Side-chain changes in a minibinder against a Shouchella clausii DUF5082 protein

The target was a DUF5082 domain-containing protein from Shouchella clausii, possibly a single domain of it. Its site lay almost entirely on helices and mixed hydrophobic side chains with charged and polar ones. The binder had 64 residues and two helices. All structures and effects on binding described here were inferred by computation, not observed.

Target sequence: MYFWYKMVKIIAISSIHTKKTQKELKGMLQSVIQTKIRRTERQIVRLMDRLAEEKAHHIQIKESGGKVTEHGGWDIGYIEGRLFVLQDQLDDLKEIARLSET

Starting binder: MSIIDAINESIDIVEYLMSVIEYIIKQNPNLSDEDYKWFFEIYFFLDDREDYLKKKRRFARLFR

Each mutant was made from the running best, initially the starting binder. Changed residues belong to the binder, and the partners they touch belong to the target.

The first mutant changed Ser2 to Val in the N-terminal loop, where serine had no stable partner. This was not predicted to alter binding, and it was set aside. Valine only grazed target Tyr78, probably too lightly to matter.

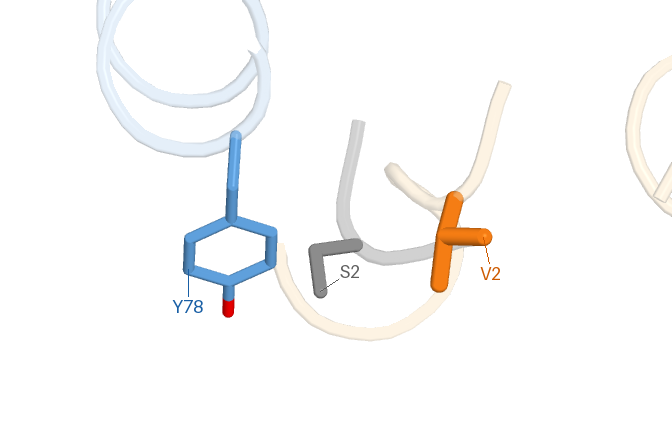
Ser2 to Val near target Tyr78, with the old side chain gray, the new one orange and target residues blue. These views use one predicted model apiece and draw its polar contacts as dashes; a bond that most other predictions lack is treated as absent in the text.

Asp35 to Tyr, Trp38 to Leu and Leu46 to Ser were combined in the second helix. Asp35 had formed a salt bridge with target Lys26, Trp38 had rested against Lys26, Leu29 and Ser100, and Leu46 against Ile96. With these in place, predicted engagement was far worse than for the running best. The mutant could not be placed reliably. It gave up a charge pair and nonpolar bulk together, so no single change could be blamed.

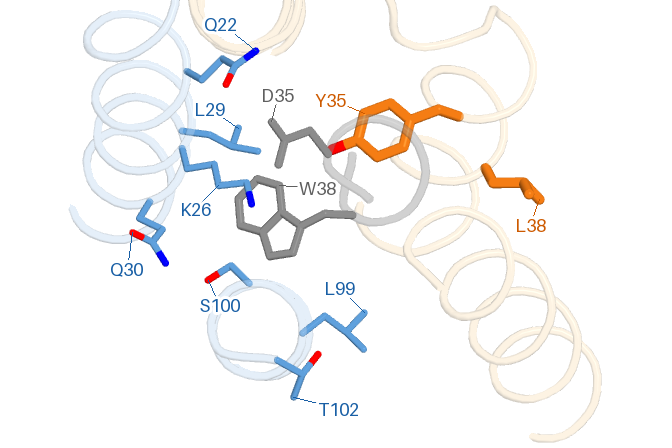
Trp38 to Leu and Asp35 to Tyr, laid onto the earlier pose, near target Lys26, Leu29 and Ser100.

Leu31 to His altered the loop between the helices, at a residue with no lasting target contact. Its computed effect was to weaken binding greatly. The model found no dependable binding arrangement. Contacts did not explain this, though leucine may have supported the binder's own turn.

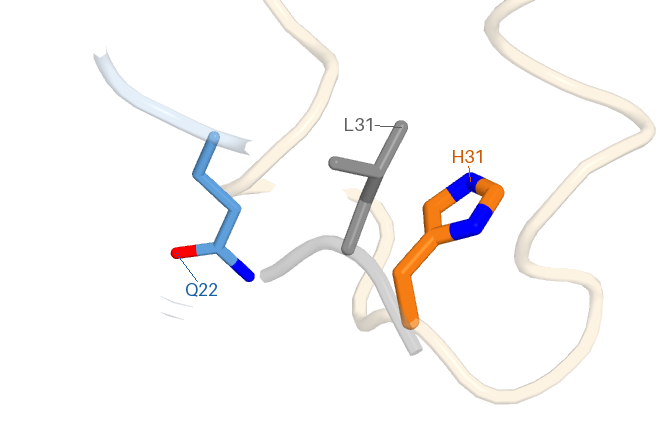
Leu31 to His, laid onto the earlier pose, near target Gln22.

Trp38 to Gln replaced the ring that lay against target Lys26, Leu29 and Ser100 and hydrogen-bonded to the Ser100 backbone. Following this change, the binder was expected to bind less tightly. Glutamine hydrogen-bonded to Lys26 and the backbone of Leu99 and Ser100, but no longer packed against Lys26 or Leu29. The added polar bonds apparently could not replace a broad aromatic surface.

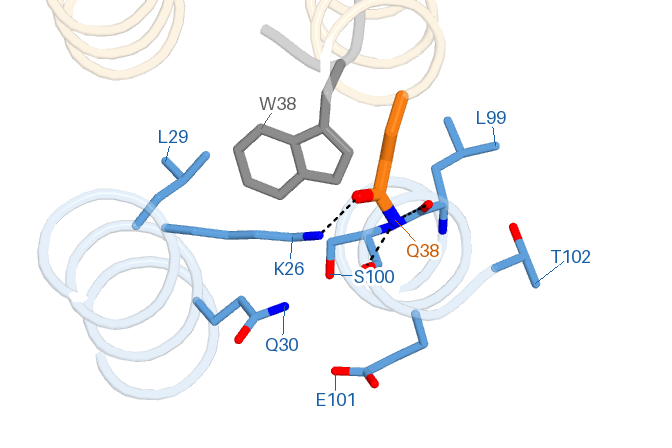
Trp38 to Gln among target Lys26, Leu29, Leu99 and Ser100.

Glu9 to Ala, Ile24 to Asn and Phe45 to Ile came together. Glu9 had brushed target Gln43 and Gln89, Ile24 had met Leu25, and Phe45 had covered Glu95, Ile96 and Leu99. Against the target, this mutant was predicted to perform far worse than the running best. Its placement was uncertain. Reduced hydrophobic cover at positions 24 and 45 was a plausible cause, though neither was tested alone.

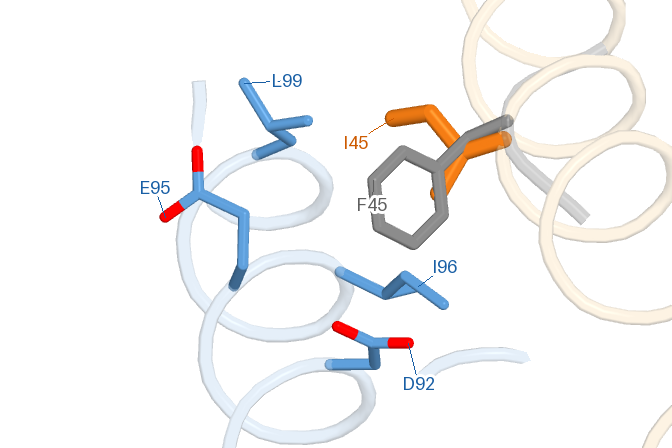
Phe45 to Ile near target Glu95, Ile96 and Leu99.

Another mutant joined Ile24 to Val, Ile42 to Phe and Lys56 to Met. The isoleucines had touched target Leu25 and Ser100, respectively, and Lys56 had paired with Asp88. The combination was predicted to hurt binding severely. No trustworthy complex emerged. Methionine could not keep the salt bridge, and phenylalanine may have crowded the interface, but these effects were not separated.

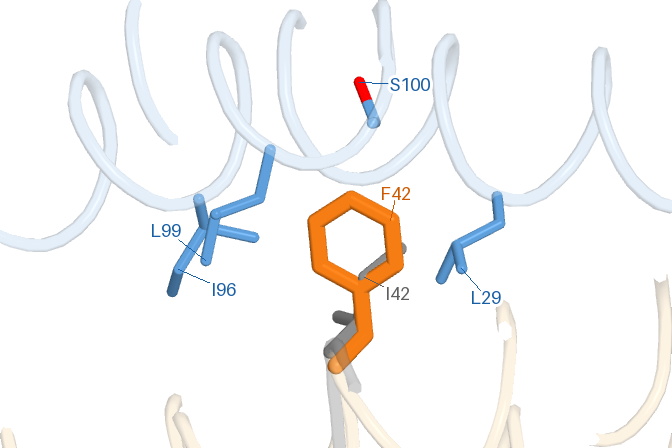
Ile42 to Phe, laid onto the earlier pose, near target Leu29, Ile96, Leu99 and Ser100.

Phe39 to Trp enlarged a second-helix ring that sat against target Leu25, Lys26 and Leu29. With tryptophan in place, the modelled target was engaged better, and this mutant became the running best. The indole kept both leucine contacts, reached Gln22 and hydrogen-bonded to it. That bond, unavailable to phenylalanine, probably helped offset the loss of contacts with Lys26, including the salt bridge from binder Asp35.

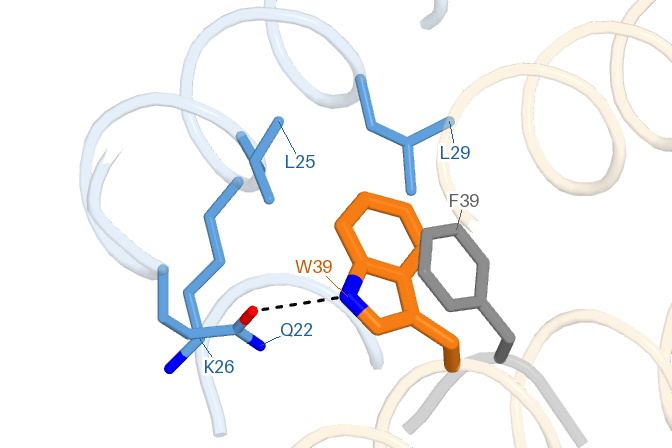
Phe39 to Trp beside target Gln22, Leu25, Lys26 and Leu29.

Ser2 to Gly, Ile13 to Glu and Phe45 to Gly followed. Ser2 had skimmed target Arg82, Ile13 had lain against Lys36 and Gln89, and Phe45 against Glu95, Ile96 and Leu99. Together they sharply weakened predicted binding. Glu13 formed salt bridges with Lys36 and Arg39, but Gly45 held nothing, and binder Trp38 and Ile42 both lost target Leu29. Removing a large ring and putting flexible glycine in a helix may have outweighed the new charge pairs.

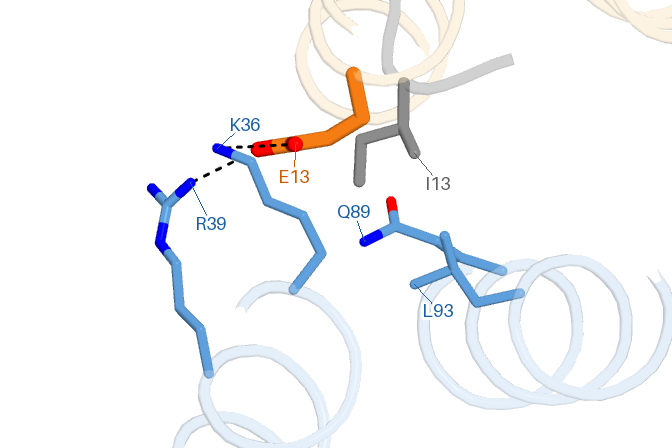
Ile13 to Glu near target Lys36, Arg39 and Gln89.

Arg49 to Tyr replaced a second-helix residue that lay against target Asp92 and formed a salt bridge with it. Following the change, the binder was expected to bind far less tightly. It could not be positioned with confidence. A rigid, neutral ring was presumably a poor substitute for a long, positive side chain facing a carboxylate.

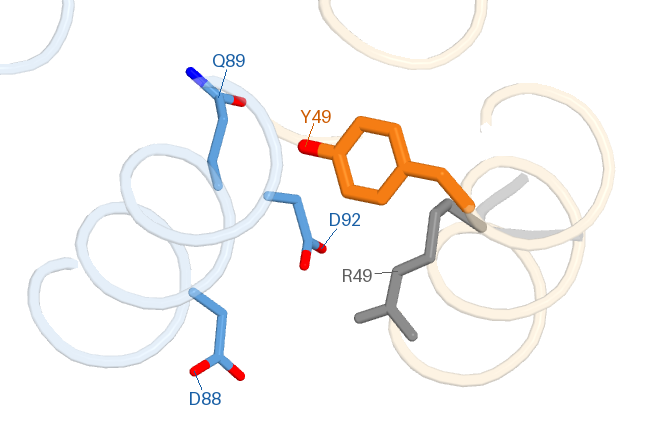
Arg49 to Tyr near target Asp88, Gln89 and Asp92.

Ile7 to Val shortened a first-helix side chain resting on target Val85. This mutant performed on par with the running best in the predictions and was not kept. Valine preserved the contact, suggesting that the extra carbon was dispensable.

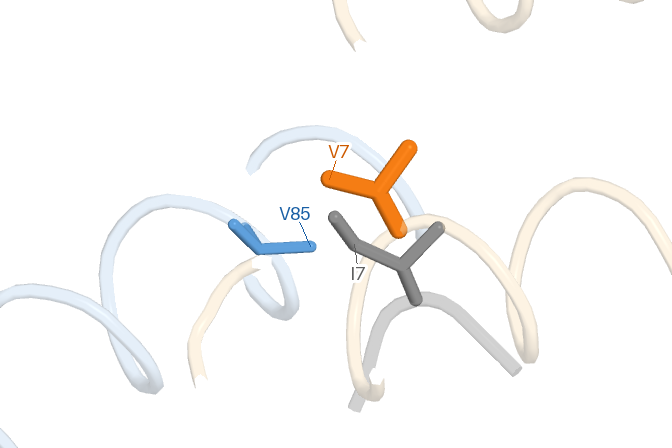
Ile7 to Val beside target Val85.

Trp39 to Tyr exchanged the ring that hydrogen-bonded to target Gln22 and also touched Leu25 and Leu29. It was predicted to help binding and was carried forward. Tyrosine kept the Gln22 bond and traded the leucines for Lys26. Binder Asp35 regained its salt bridge with Lys26, while binder Ile21 met Leu29 again and Leu31 reached Gln22. The slimmer ring seemed to supply the hydrogen bond without displacing its neighbours.

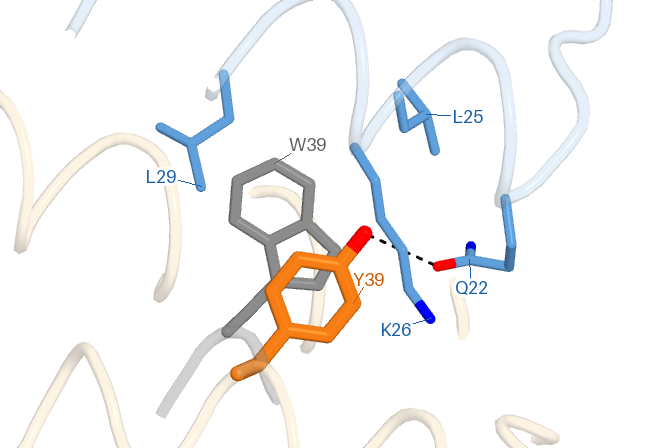
Trp39 to Tyr beside target Gln22, Leu25, Lys26 and Leu29.

Glu9 to Gln removed a first-helix charge that lay at the fringe of target Gln43 and Gln89. With it in place, computed engagement matched the running best, which was retained. The amide hydrogen-bonded to both glutamines, but such bonds may gain little over those made with water.

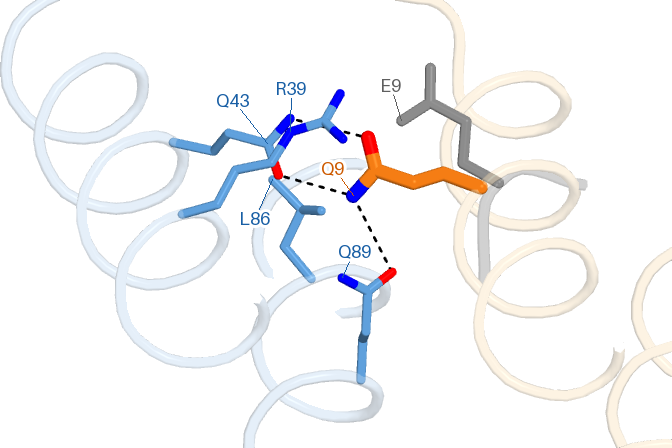
Glu9 to Gln near target Arg39, Gln43 and Gln89.

Met1 to Gln altered the first residue, which had leaned on target Arg82. The change left predicted binding as it was and was not adopted. Glutamine found no stable partner, implying that this terminal contact contributed little.

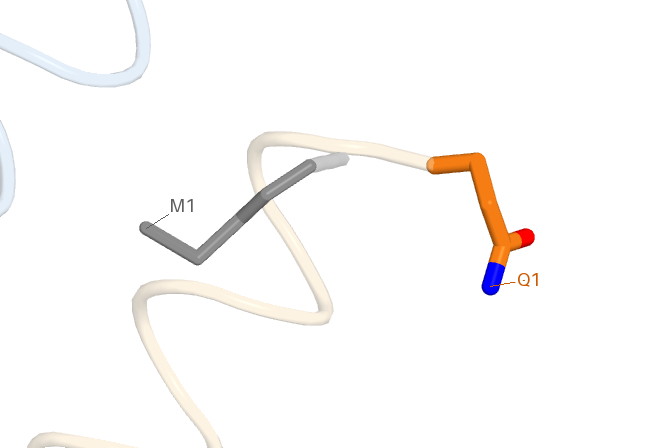
Met1 to Gln, with the old binder laid onto the new pose and no target residue close enough to draw.

Ser10 to Leu, Asn28 to Gln and Phe45 to Tyr were introduced together. Ser10 had hydrogen-bonded to target Gln89, Asn28 had grazed Gln22 and Leu25, and Phe45 had spanned Asp92, Glu95, Ile96 and Leu99. Following these changes, much looser binding was expected. The complex was not reliably modelled. Leucine could not make serine's side-chain bond, and tyrosine may have brought a hydroxyl into a snug patch, but the cause remained unresolved.

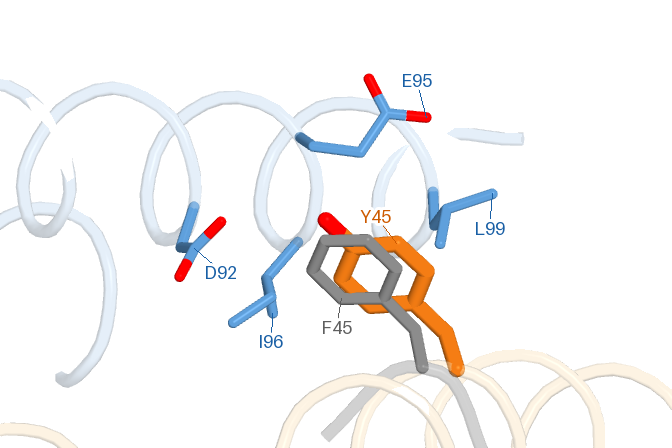
Phe45 to Tyr near target Asp92, Glu95, Ile96 and Leu99.

Ala6 to Asp, Glu9 to Gln and Trp38 to Tyr spanned both helices. Ala6 had touched target Val85, Glu9 had brushed Gln43 and Gln89, and Trp38 had met Lys26, Leu29 and Ser100. This mutant was predicted to outperform the running best and replaced it. Asp6 formed a salt bridge with Arg82 and touched Val85 and Leu86, while Gln9 hydrogen-bonded to Arg39, Gln43 and Gln89. Tyr38 lost Leu29 but kept the Lys26 packing and the Ser100 backbone bond. Gln9 alone had been neutral, so the gain probably involved the other changes, separately or in combination.

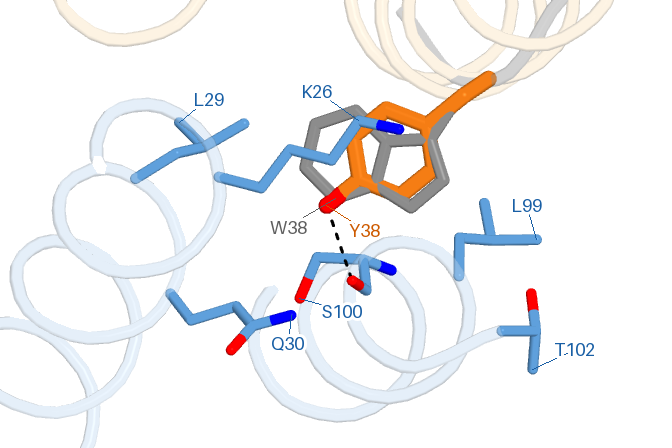
Trp38 to Tyr among target Lys26, Leu29 and Ser100.

Asp6 to Gln removed the charge paired with target Arg82, beside Val85 and Leu86. It was not predicted to change binding, so aspartate stayed. Glutamine hydrogen-bonded to Arg82 and kept the same packing, although binder Gln9 lost its bonds to Arg39 and Gln43. The salt bridge itself therefore seemed unnecessary.

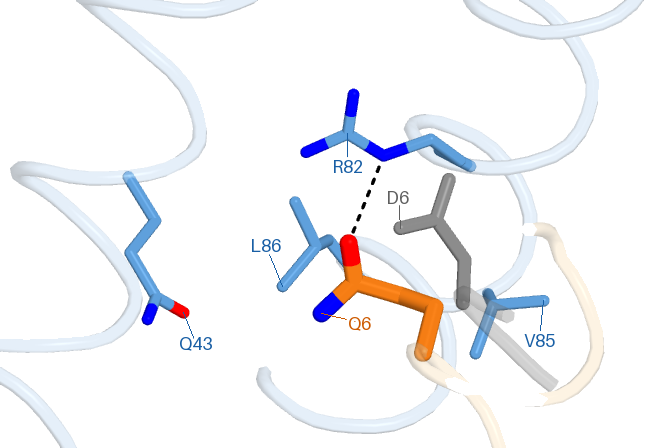
Asp6 to Gln near target Arg82, Val85 and Leu86.

Tyr38 to Lys, Ile42 to Val and Arg49 to Tyr all fell in the second helix. Tyr38 had contacted target Lys26 and Ser100, Ile42 had met Leu99 and Ser100, and Arg49 had paired with Asp92. With these in place, predicted engagement was far poorer. No credible placement was found. Tyr49 alone had been very damaging and might have sufficed, though lysine facing target Lys26 could have added repulsion.

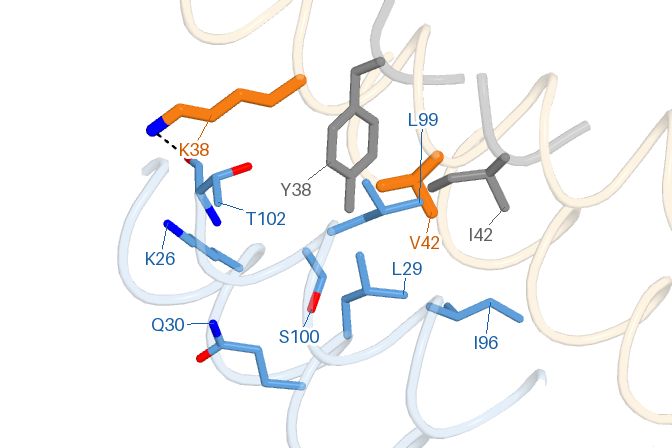
Tyr38 to Lys and Ile42 to Val near target Lys26, Leu99 and Ser100.

Arg49 to His put a shorter side chain in place of the salt-bridge partner of target Asp92. Its computed effect was to weaken binding. Histidine still touched Asp92 and hydrogen-bonded to it, but made no salt bridge. Together with the tyrosine result, this suggested that positive charge and reach mattered here.

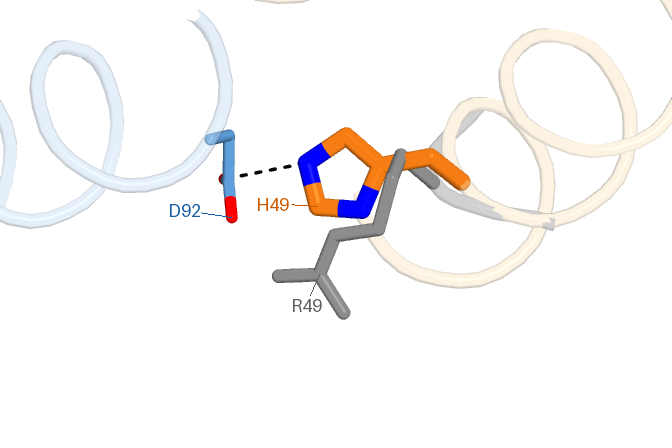
Arg49 to His beside target Asp92.

Ser10 to Gln, Asn28 to Lys and Tyr38 to Gln were combined. Ser10 had bonded to target Gln89, Asn28 had skimmed Gln22 and Leu25, and Tyr38 had rested on Lys26 and Ser100. Following these changes, the binder was expected to bind less tightly. Gln10 bonded to Asp88 and Asp92 instead of Gln89, Lys28 reached the Lys20 backbone, and Gln38 bonded to Lys26 without packing against it. Losing the ring may again have been costly, although it was not isolated here.

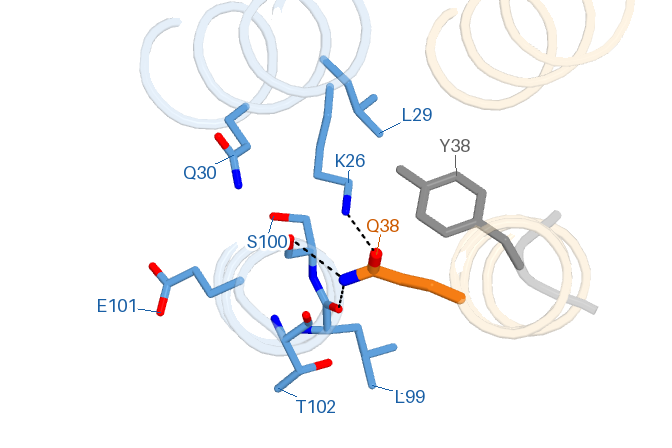
Tyr38 to Gln among target Lys26, Leu99 and Ser100.

The best design overall carried Ala6 to Asp, Glu9 to Gln, Trp38 to Tyr and Phe39 to Tyr. It was predicted to bind far better than the starting binder, with a confidently modelled interface.

Final binder: MSIIDDINQSIDIVEYLMSVIEYIIKQNPNLSDEDYKYYFEIYFFLDDREDYLKKKRRFARLFR

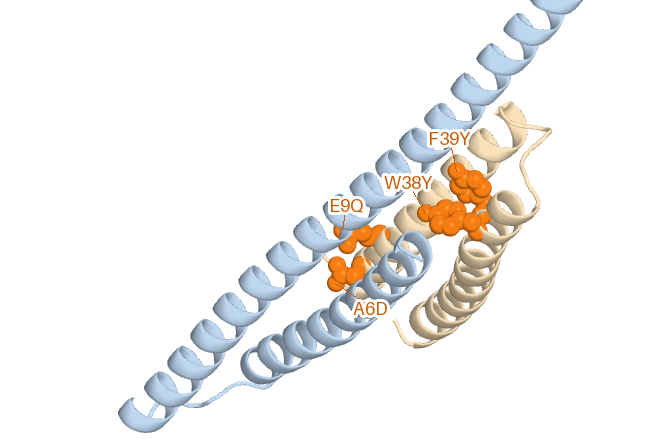
The final complex, with the target pale blue, the binder pale orange and side chains that differ from the start as orange spheres.

The predictions favored an aromatic ring at binder position 38, against target Lys26 and Ser100, and a hydrogen-bonding ring at 39, preferably tyrosine, facing Gln22. They also favored arginine at 49, opposite Asp92, and leucine over histidine in the loop at 31. Binder Ile42, Phe45 and Leu46 covered the patch around target Ile96 and Leu99, Ser10 and Ile13 met Gln89, and Asp35 and Lys56 paired with Lys26 and Asp88. These were changed only in combinations, all unfavorable, so keeping them appeared prudent, although their individual worth was unknown. Position 6 accepted aspartate or glutamine beside Arg82, and positions 1, 2, 7 and 9 tolerated the single changes tried. The predictions chiefly argued against giving up aromatic packing for extra polar bonds and against removing the positive charge facing target Asp92.